The target is a bacterial protein of the NAD/NADP octopine/nopaline dehydrogenase family.

Target sequence: KSYLTESFRTIKELYPYIVKEESLWKTNLENGKPEVHPGQTLLNVGRIDYADEFALYKEGITPHTVKLLHAVELERLSLGRKLGFELNTAKGARIERGYLSNDDEDEPLNKLFNTSPVFSQINGPNEVENRYLTEDIAYGLVLWSSLGKVIGVPTPNIDAIIVIASTILERDFYTEGLTVESLGLEKLGLE

Starting binder, a 64-residue minibinder: SDDEEEIEEALELFRELLEENPDDDDARLAAAYFIFQALAADDDPGYELARRAYEVWKEFRRRR

Modelled complex:
């Protein structure tokens, strides 16, 4: 699809107006991928290493593992509130996008993932070190952690995920990742 | 080939934004917004674009 290129052309041509009307951080903090994939994959590494096939959403997100998702969700929501936003919850965002049924709003999120016709059919990950996991850490969680340090919001579960992933993959995600400081945003865009 | 061409076209727009407006804080915020839009995409071209845009960004900042 070419929508990204057209969107960027619009941003380039109209940036003075877009910057004043769009929330930079709300756009970033509404990304739902970093709060799910890294922590849930880490909590299933033994199964991923051992099993021939694994379906994270169908069988890996469980009553206990989902508590880590919700802890990261709360940290994401707290970052938003500090900046003046009310962000979507993990469940609410997926209902709004049509990925989960509104009729099931009262069910726990892990059950909704396990039984969803959209999510439960997703295969993998079949390897712990995969691009979507590592990019969600380096360009998602590390950025959120760095934002928290700048605006004074604790992100202990996000940091625990980053540290554990760095250990088991033998990489330093804090060094690899995108940060508020590496983008020069510590005094810009934090209105 | 379509993905690579789209990535290169978007990167050219990204470079132009920064290079044509080197001292404009609004342009730097728009550049960050480019990166965040790419990161929010649901597909591979988005992450690859974000990674390449970030490399351009780092080089631009180093020269200043």
């Amino acid at each position: 699809k070419s929508y990204l290129t057209e969107s960027f052309r619009t941003i380039k041509e109209l940036y003075p107006y877009i910057v004043k009307e769009e929330s930079l951080w709300k756009t970033n903090l509404e990304n739902g991928k970093p709060e799910v994939h890294p922590g849930q994959t880490l909590l299933n590494v033994g199964r991923i290493d051992y099993a021939d096939e694994f379906a994270l959403y169908k069988e890996g997100i469980t009553p206990h593992t989902v508590k880590l998702l919700h802890a990261v969700e709360l940290e994401r929501l707290s970052l938003g509130r500090k900046l003046g936003f009310e962000l979507n919850t993990a469940k609410g965002a997926r209902i709004e996008r049509g990925y989960l049924s509104n009729d099931d709003e009262d069910e726990p999120l892990n059950k909704l993932f396990n039984t969803s016709p959209v999510f439960s059919q997703i295969n993998g990950p079949n390897e712990v070190e995969n691009r979507y996991l590592t990019e969600d850490i380096a360009y998602g969680l590390v950025l959120w952690s760095s934002l928290g340090k700048v605006i004074g919001v604790p992100t202990p579960n996000i940091d625990a995920i980053i540290v554990i992933a760095s250990t088991i993959l033998e990489r330093d995600f804090y060094t690899e990742g995108l940060t508020v400081e590496s983008l020069g945003l510590e005094k810009l865009g934090l209105e | 080939s379509d993905d690579e061409e789209e990535i290169e076209e978007a990167l050219e727009l990204f470079r132009e934004l920064l290079e044509e407006n080197p001292d404009d804080d609004d342009a730097r915020l728009a550049a960050a917004y480019f990166i965040f839009q790419a990161l929010a995409a649901d597909d591979d071209p988005g992450y690859e674009l974000a990674r390449r845009a970030y490399e351009v960004w780092k080089e631009f900042r180093r020269r200043r």

Every structure and outcome here is a computed prediction, and none has been tested by experiment.

## Mutant 1: F36W and A40V

Would F36W together with A40V be a step backward for this binder?

Prediction: Yes, modelled binding worsens, so the starting binder remains the working design.

Both positions lie in the binder's second helix. F36 nestles among the target's L24, W25, N28, L143 and L183, a mostly hydrophobic pocket. Tryptophan keeps most of these neighbours but trades L183 for L185. A40 only grazes the target's N31 and K33, while valine rests against N31. Nearby, binder A32 leaves target L24, and binder Y33 loses its hydrogen bond to target E22. The larger side chains may nudge the helix out of place, though we cannot tell which is responsible.

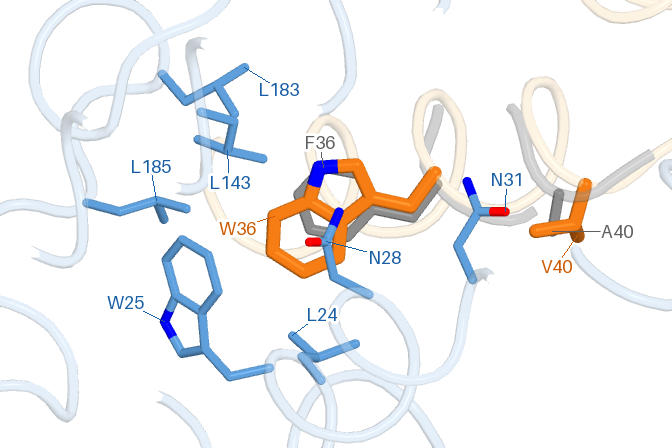
F36W and A40V near target L24, W25, N28, N31 and L143, with old side chains in gray, new ones in orange and target residues in blue. Throughout, dashed lines are the polar contacts of just the one model drawn; the description keeps to bonds found in a majority of the models.

## Mutant 2: L17Y and I35L

May I ask whether L17Y with I35L is bad news for binding?

Prediction: Yes, very bad news for computed binding, and neither mutation is kept.

L17, in the binder's first helix, lies against the target's K12 and Y15. In the mutant the whole binder shifts, and the tyrosine meets target F8 instead. Position 35, in the second helix, only brushes target L178 and L183 with either side chain. Binder E48 gains a salt bridge to target R131, but binder E9 loses its own to target R9. The bulky ring is a plausible cause of the shift, although the pair leaves that unproven.

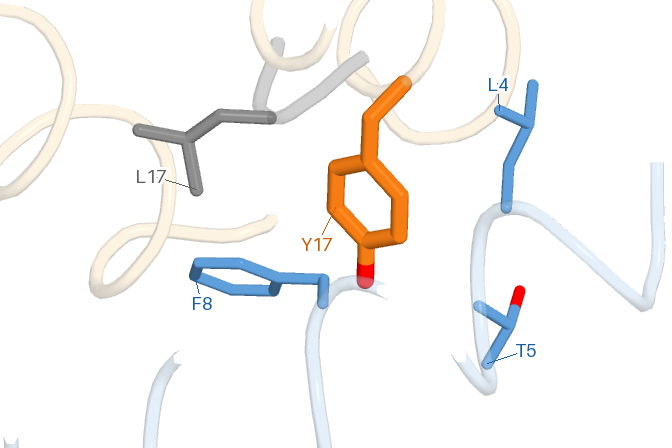
L17Y with target L4, T5 and F8, the old binder laid onto the new pose.

## Mutant 3: F36Y

Does the F36Y mutant show enhanced affinity over the working design?

Prediction: No, predicted affinity is greatly diminished, and F36 stays.

Only a hydroxyl is added, yet the ring loses the target's W25 and L183, keeping L24, N28 and L143. The binder's first helix also gives up contacts with target F8 and R9. Burying a polar group without a hydrogen-bond partner is costly. Tyrosine and the earlier tryptophan are both larger and more polar than phenylalanine, and both lose L183, which suggests that this pocket prefers a compact, nonpolar ring.

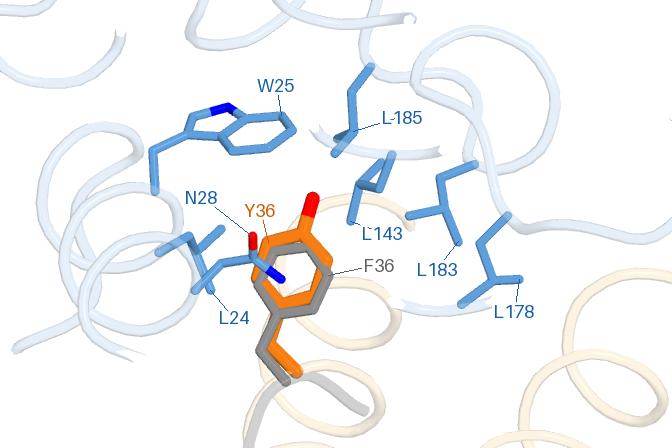
F36Y among target L24, W25, N28, L143 and L183.

## Mutant 4: E6R

How would you characterise the impact of E6R on the bound state?

Prediction: The modelled bound state is essentially unaltered, and the working design stands.

Near the start of the binder's first helix, E6 touches target S2 and hydrogen-bonds to its backbone, with a further backbone hydrogen bond to target T5. Arginine keeps only the touch on S2. Since even a charge reversal is tolerated, these bonds probably count for little, as is common where water can replace them.

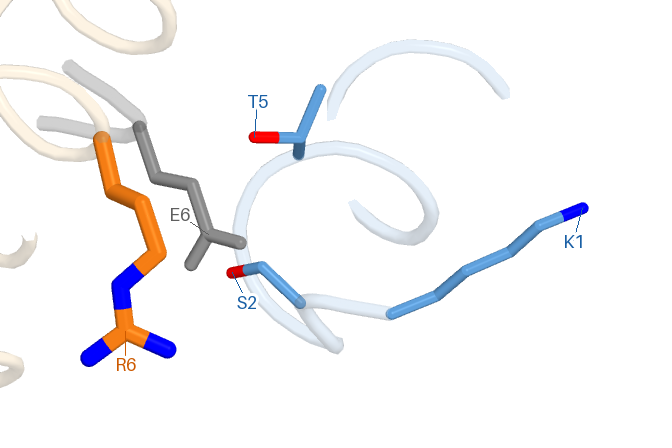
E6R beside target K1, S2 and T5.

## Mutant 5: L39Y

What would you expect L39Y to do to the strength of binding, if anything?

Prediction: Probably strengthen it, and this mutant becomes the working design.

Late in the binder's second helix, L39 leans on target Y139 and makes a backbone hydrogen bond with target K33. Tyrosine preserves both, spreads against the target's K33, P34, D136 and G140, and hydrogen-bonds to D136. Binder I35 and F36 also settle against target L178. Compare position 36: the same side chain here seems to find both room for its ring and a partner for its hydroxyl.

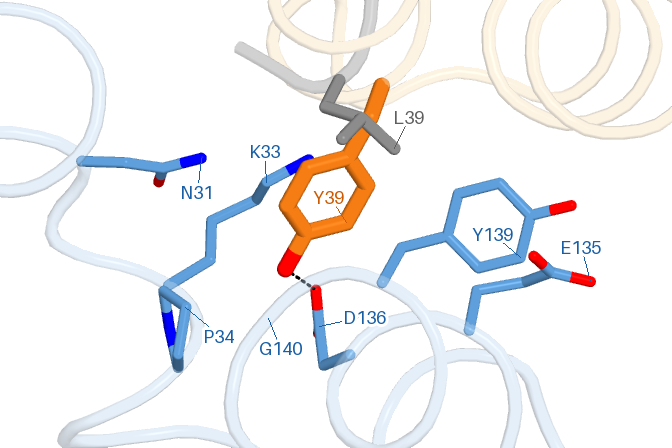
L39Y with target K33, P34, D136, Y139 and G140.

## Mutant 6: Q37Y

Would Q37Y set this binder back?

Prediction: Yes, computed binding worsens, so Q37 is retained.

From the binder's second helix, Q37 lies against target F8. Tyrosine leaves F8 for the target's S7 and I11. One might expect two aromatic rings to pair up, but the rigid ring perhaps cannot occupy the spot that flexible glutamine reaches, and its new neighbours do not appear to compensate.

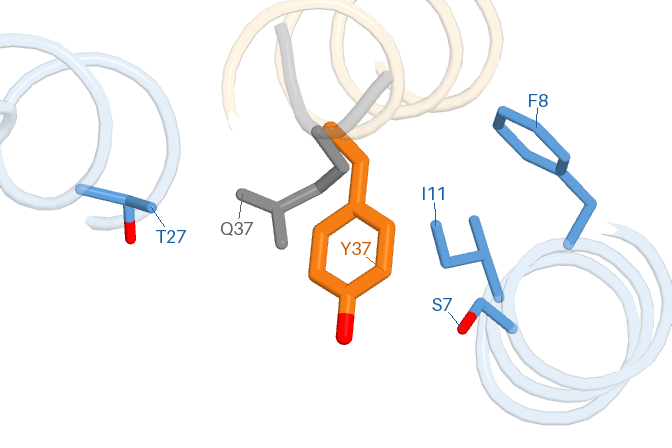
Q37Y near target S7, F8 and I11.

## Mutant 7: A10Y

Is A10Y bad news for the binder's hold on the target?

Prediction: Neither good nor bad, as modelled binding is about the same, and the mutation is not adopted.

In the working design, A10 of the first helix makes only glancing contact with target T5 and F8. Tyrosine finds no lasting partner at all. Binder E6 also slips off target S2, and binder L13 off target F8 and R9. That these losses cost so little suggests that this stretch of helix bears little of the load.

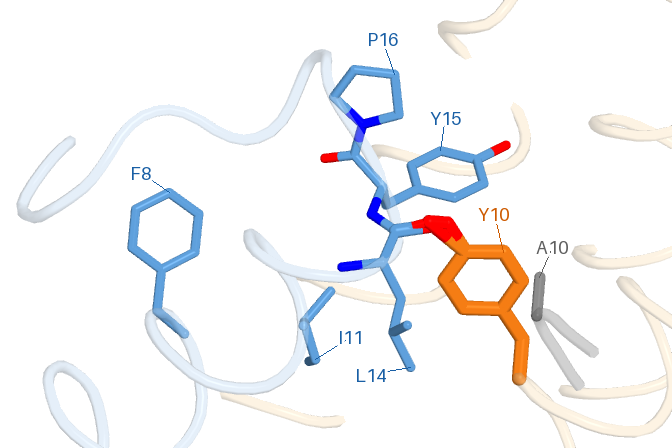
A10Y with target F8, I11, L14 and Y15.

## Mutant 8: A27L and A50I

Does the mutant carrying A27L and A50I bind more tightly than the working design?

Prediction: No, its expected affinity is sharply diminished, and both alanines stay.

Binder A27, in the second helix, sits against target Y15, and A50, in the third, against target Y139. Isoleucine still touches Y139, but the binder moves to a different pose, with L27 now meeting target F8. Alanines facing aromatic rings may be what lets the helices approach closely, so extra bulk could force them away. Either mutation, or both, might be the cause.

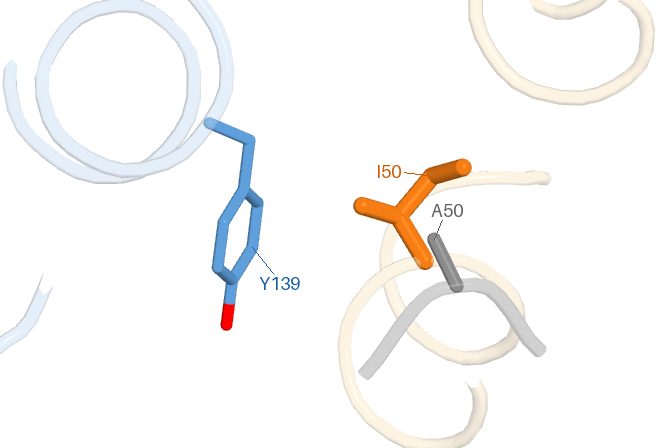
A50I beside target Y139.

## Mutant 9: Y47K

How would you describe the effect of Y47K on the bound state?

Prediction: The computed bound state is destabilised, and the working design keeps Y47.

This tyrosine in the binder's third helix hydrogen-bonds to target K33 and rests on target R131 and E135. Lysine still reaches E135, but puts a positive charge close to that of K33. Binder Y39 loses its contacts with K33 too. Repulsion probably displaces the target's lysine, so one mutation disturbs the work of another residue.

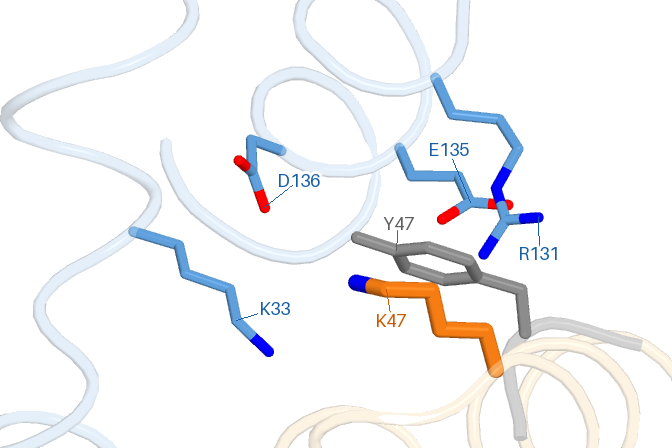
Y47K near target K33, R131, E135 and D136.

## Mutant 10: L13V

Could you tell me what L13V should do to the strength of binding?

Prediction: Probably nothing, and the working design is unchanged.

L13, in the binder's first helix, touches the target's F8, R9 and K12. The shorter valine reaches the same residues, and binder L17 gains contact with K12. A modest hydrophobic side chain seems sufficient here.

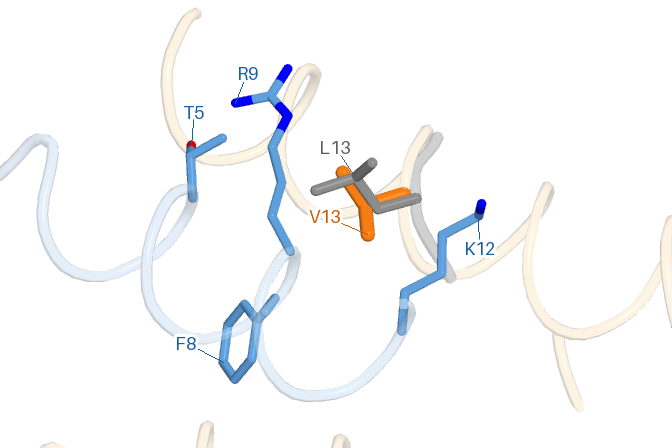
L13V against target F8, R9 and K12.

## Mutant 11: A32M and Y54H

Would combining A32M and Y54H be a step backward?

Prediction: No, a step forward in modelled binding, and both mutations join L39Y in the working design.

A32, in the binder's second helix, touches target L24 and L185. Methionine keeps these and extends to target E21, W25 and L183, its flexible chain apparently filling spare room beside the F36 pocket. In the third helix, Y54 lies along the target's G177, L178, S182 and L183, hydrogen-bonding to S182 and the G177 backbone. The smaller histidine gives up G177 and L183, holds on to L178 and S182, and adds a hydrogen bond to target Y139. Binder R28 also forms a salt bridge with target E21. Both mutations make chemical sense, and the credit cannot be divided between them.

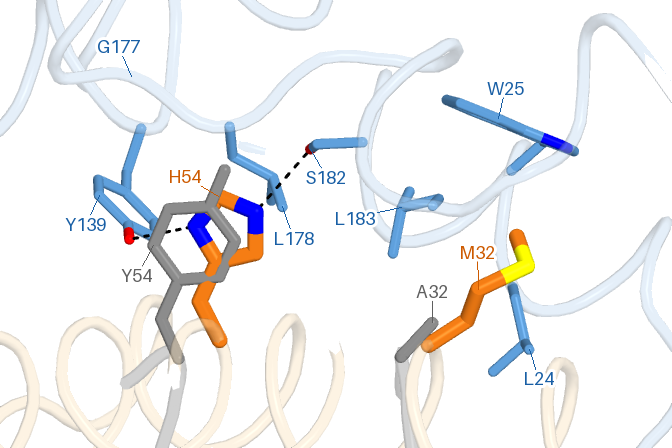
Y54H and A32M with target L24, W25, Y139, L178, S182 and L183.

## Mutant 12: E48R

I would like to ask whether E48R is bad news for binding.

Prediction: No, it is good news for computed binding, and E48R is carried forward.

Neither glutamate nor arginine at this third-helix position keeps in touch with the target, so direct contacts do not explain the gain. Around it, binder R51 gains a salt bridge to target E135, binder Y47 moves onto target R131 and off Y139, and binder D42 meets target K33. The changed charge may help by rearranging its neighbours.

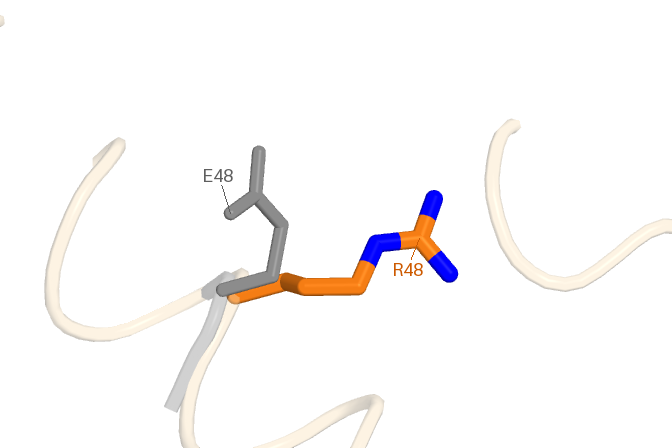
E48R, with no target residue close enough to be drawn.

## Mutant 13: D42I and L49F

Do D42I and L49F together enhance affinity over the working design?

Prediction: No, modelled affinity falls steeply, and both are dropped.

D42, in the loop before the binder's third helix, forms a salt bridge with target K33. Isoleucine cannot, and makes only a backbone hydrogen bond with target R131. Within that helix, L49 lies against target L4 and F8, whereas phenylalanine has no stable contact. The salt bridges from binder D44 to target R131 and from binder R51 to target E135 also break. Both a charged network and a hydrophobic contact are lost, and either could account for the result.

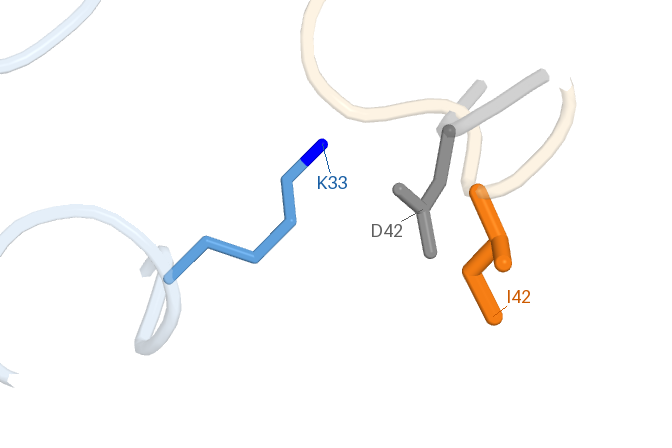
D42I beside target K33.

## Mutant 14: R61E

How would you characterise what R61E does to the bound state?

Prediction: The modelled bound state is strongly destabilised, so R61 remains.

Near the end of the binder's third helix, R61 hydrogen-bonds to the backbone of target E181 and S182. Arginine can donate to backbone carbonyls, but charged glutamate cannot, and merely skims target L183. Binder R28 and M32 also lose target E21. Unlike position 6, this position seems to be a real anchor, and the acidic E181 may further disfavor a negative charge.

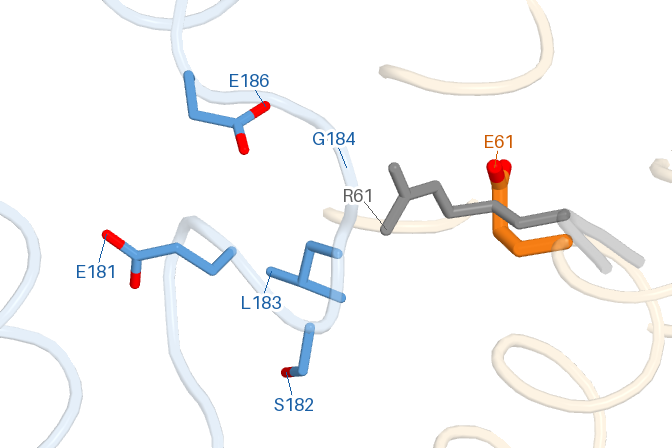
R61E near target E181, S182 and L183.

## Mutant 15: E16D

Kindly tell me what you would expect E16D to do to the strength of binding.

Prediction: Probably nothing, and E16 is left in place.

E16, in the binder's first helix, forms a salt bridge with target K12. Aspartate has the same charge but is shorter and hardly reaches it. Binder M32 also loses target E21. Exposed salt bridges often contribute little, and binder E20 offers K12 another partner, which may explain the tolerance.

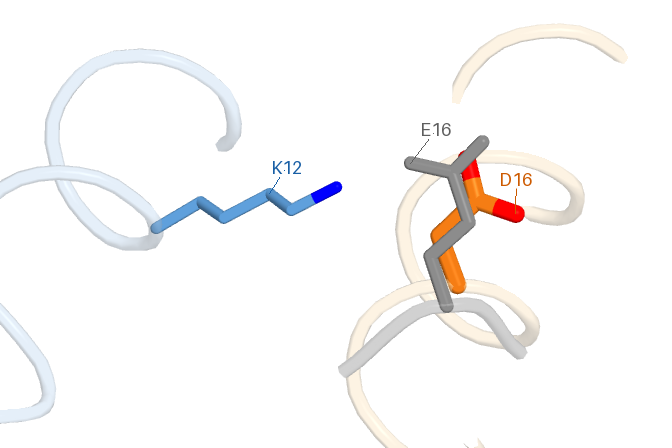
E16D beside target K12.

## What the target wants

The best design overall is mutant 12, carrying A32M, L39Y, E48R and Y54H. It is predicted to bind far better than the starting binder, with a confidently modelled interface.

Final sequence: SDDEEEIEEALELFRELLEENPDDDDARLAAMYFIFQAYAADDDPGYRLARRAHEVWKEFRRRR

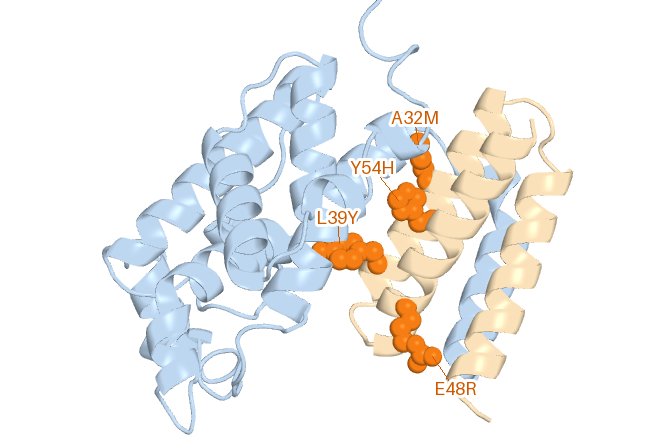
The whole final complex, with the target in pale blue, the binder in pale orange and the side chains that differ from the start as orange spheres.

The predictions favor an interface carried by the binder's second and third helices. At its centre, they favor phenylalanine at 36 for the target's pocket around L24, W25 and L183, and tyrosine at 39 to cover target Y139 and hydrogen-bond to D136. Flexible methionine at 32 and hydrogen-bonding histidine at 54 are favored as a pair.

Around this core, the predictions favor binder Q37 against target F8, an uncharged Y47 near target K33, and R61 as a donor to the backbone of target E181 and S182. Arginine at 48 appears to help indirectly. Binder D42 and L49, the alanines at 27 and 50, and L17 and I35 seem worth keeping, though each was changed only as part of a pair. First-helix positions 6, 10, 13 and 16 tolerate the changes tried.

The predictions disfavor a hydroxyl buried at binder position 36, added bulk where the fit is already close, a positive charge at 47 and a negative one at 61. Larger side chains fare best where the target offers both space and matching chemistry.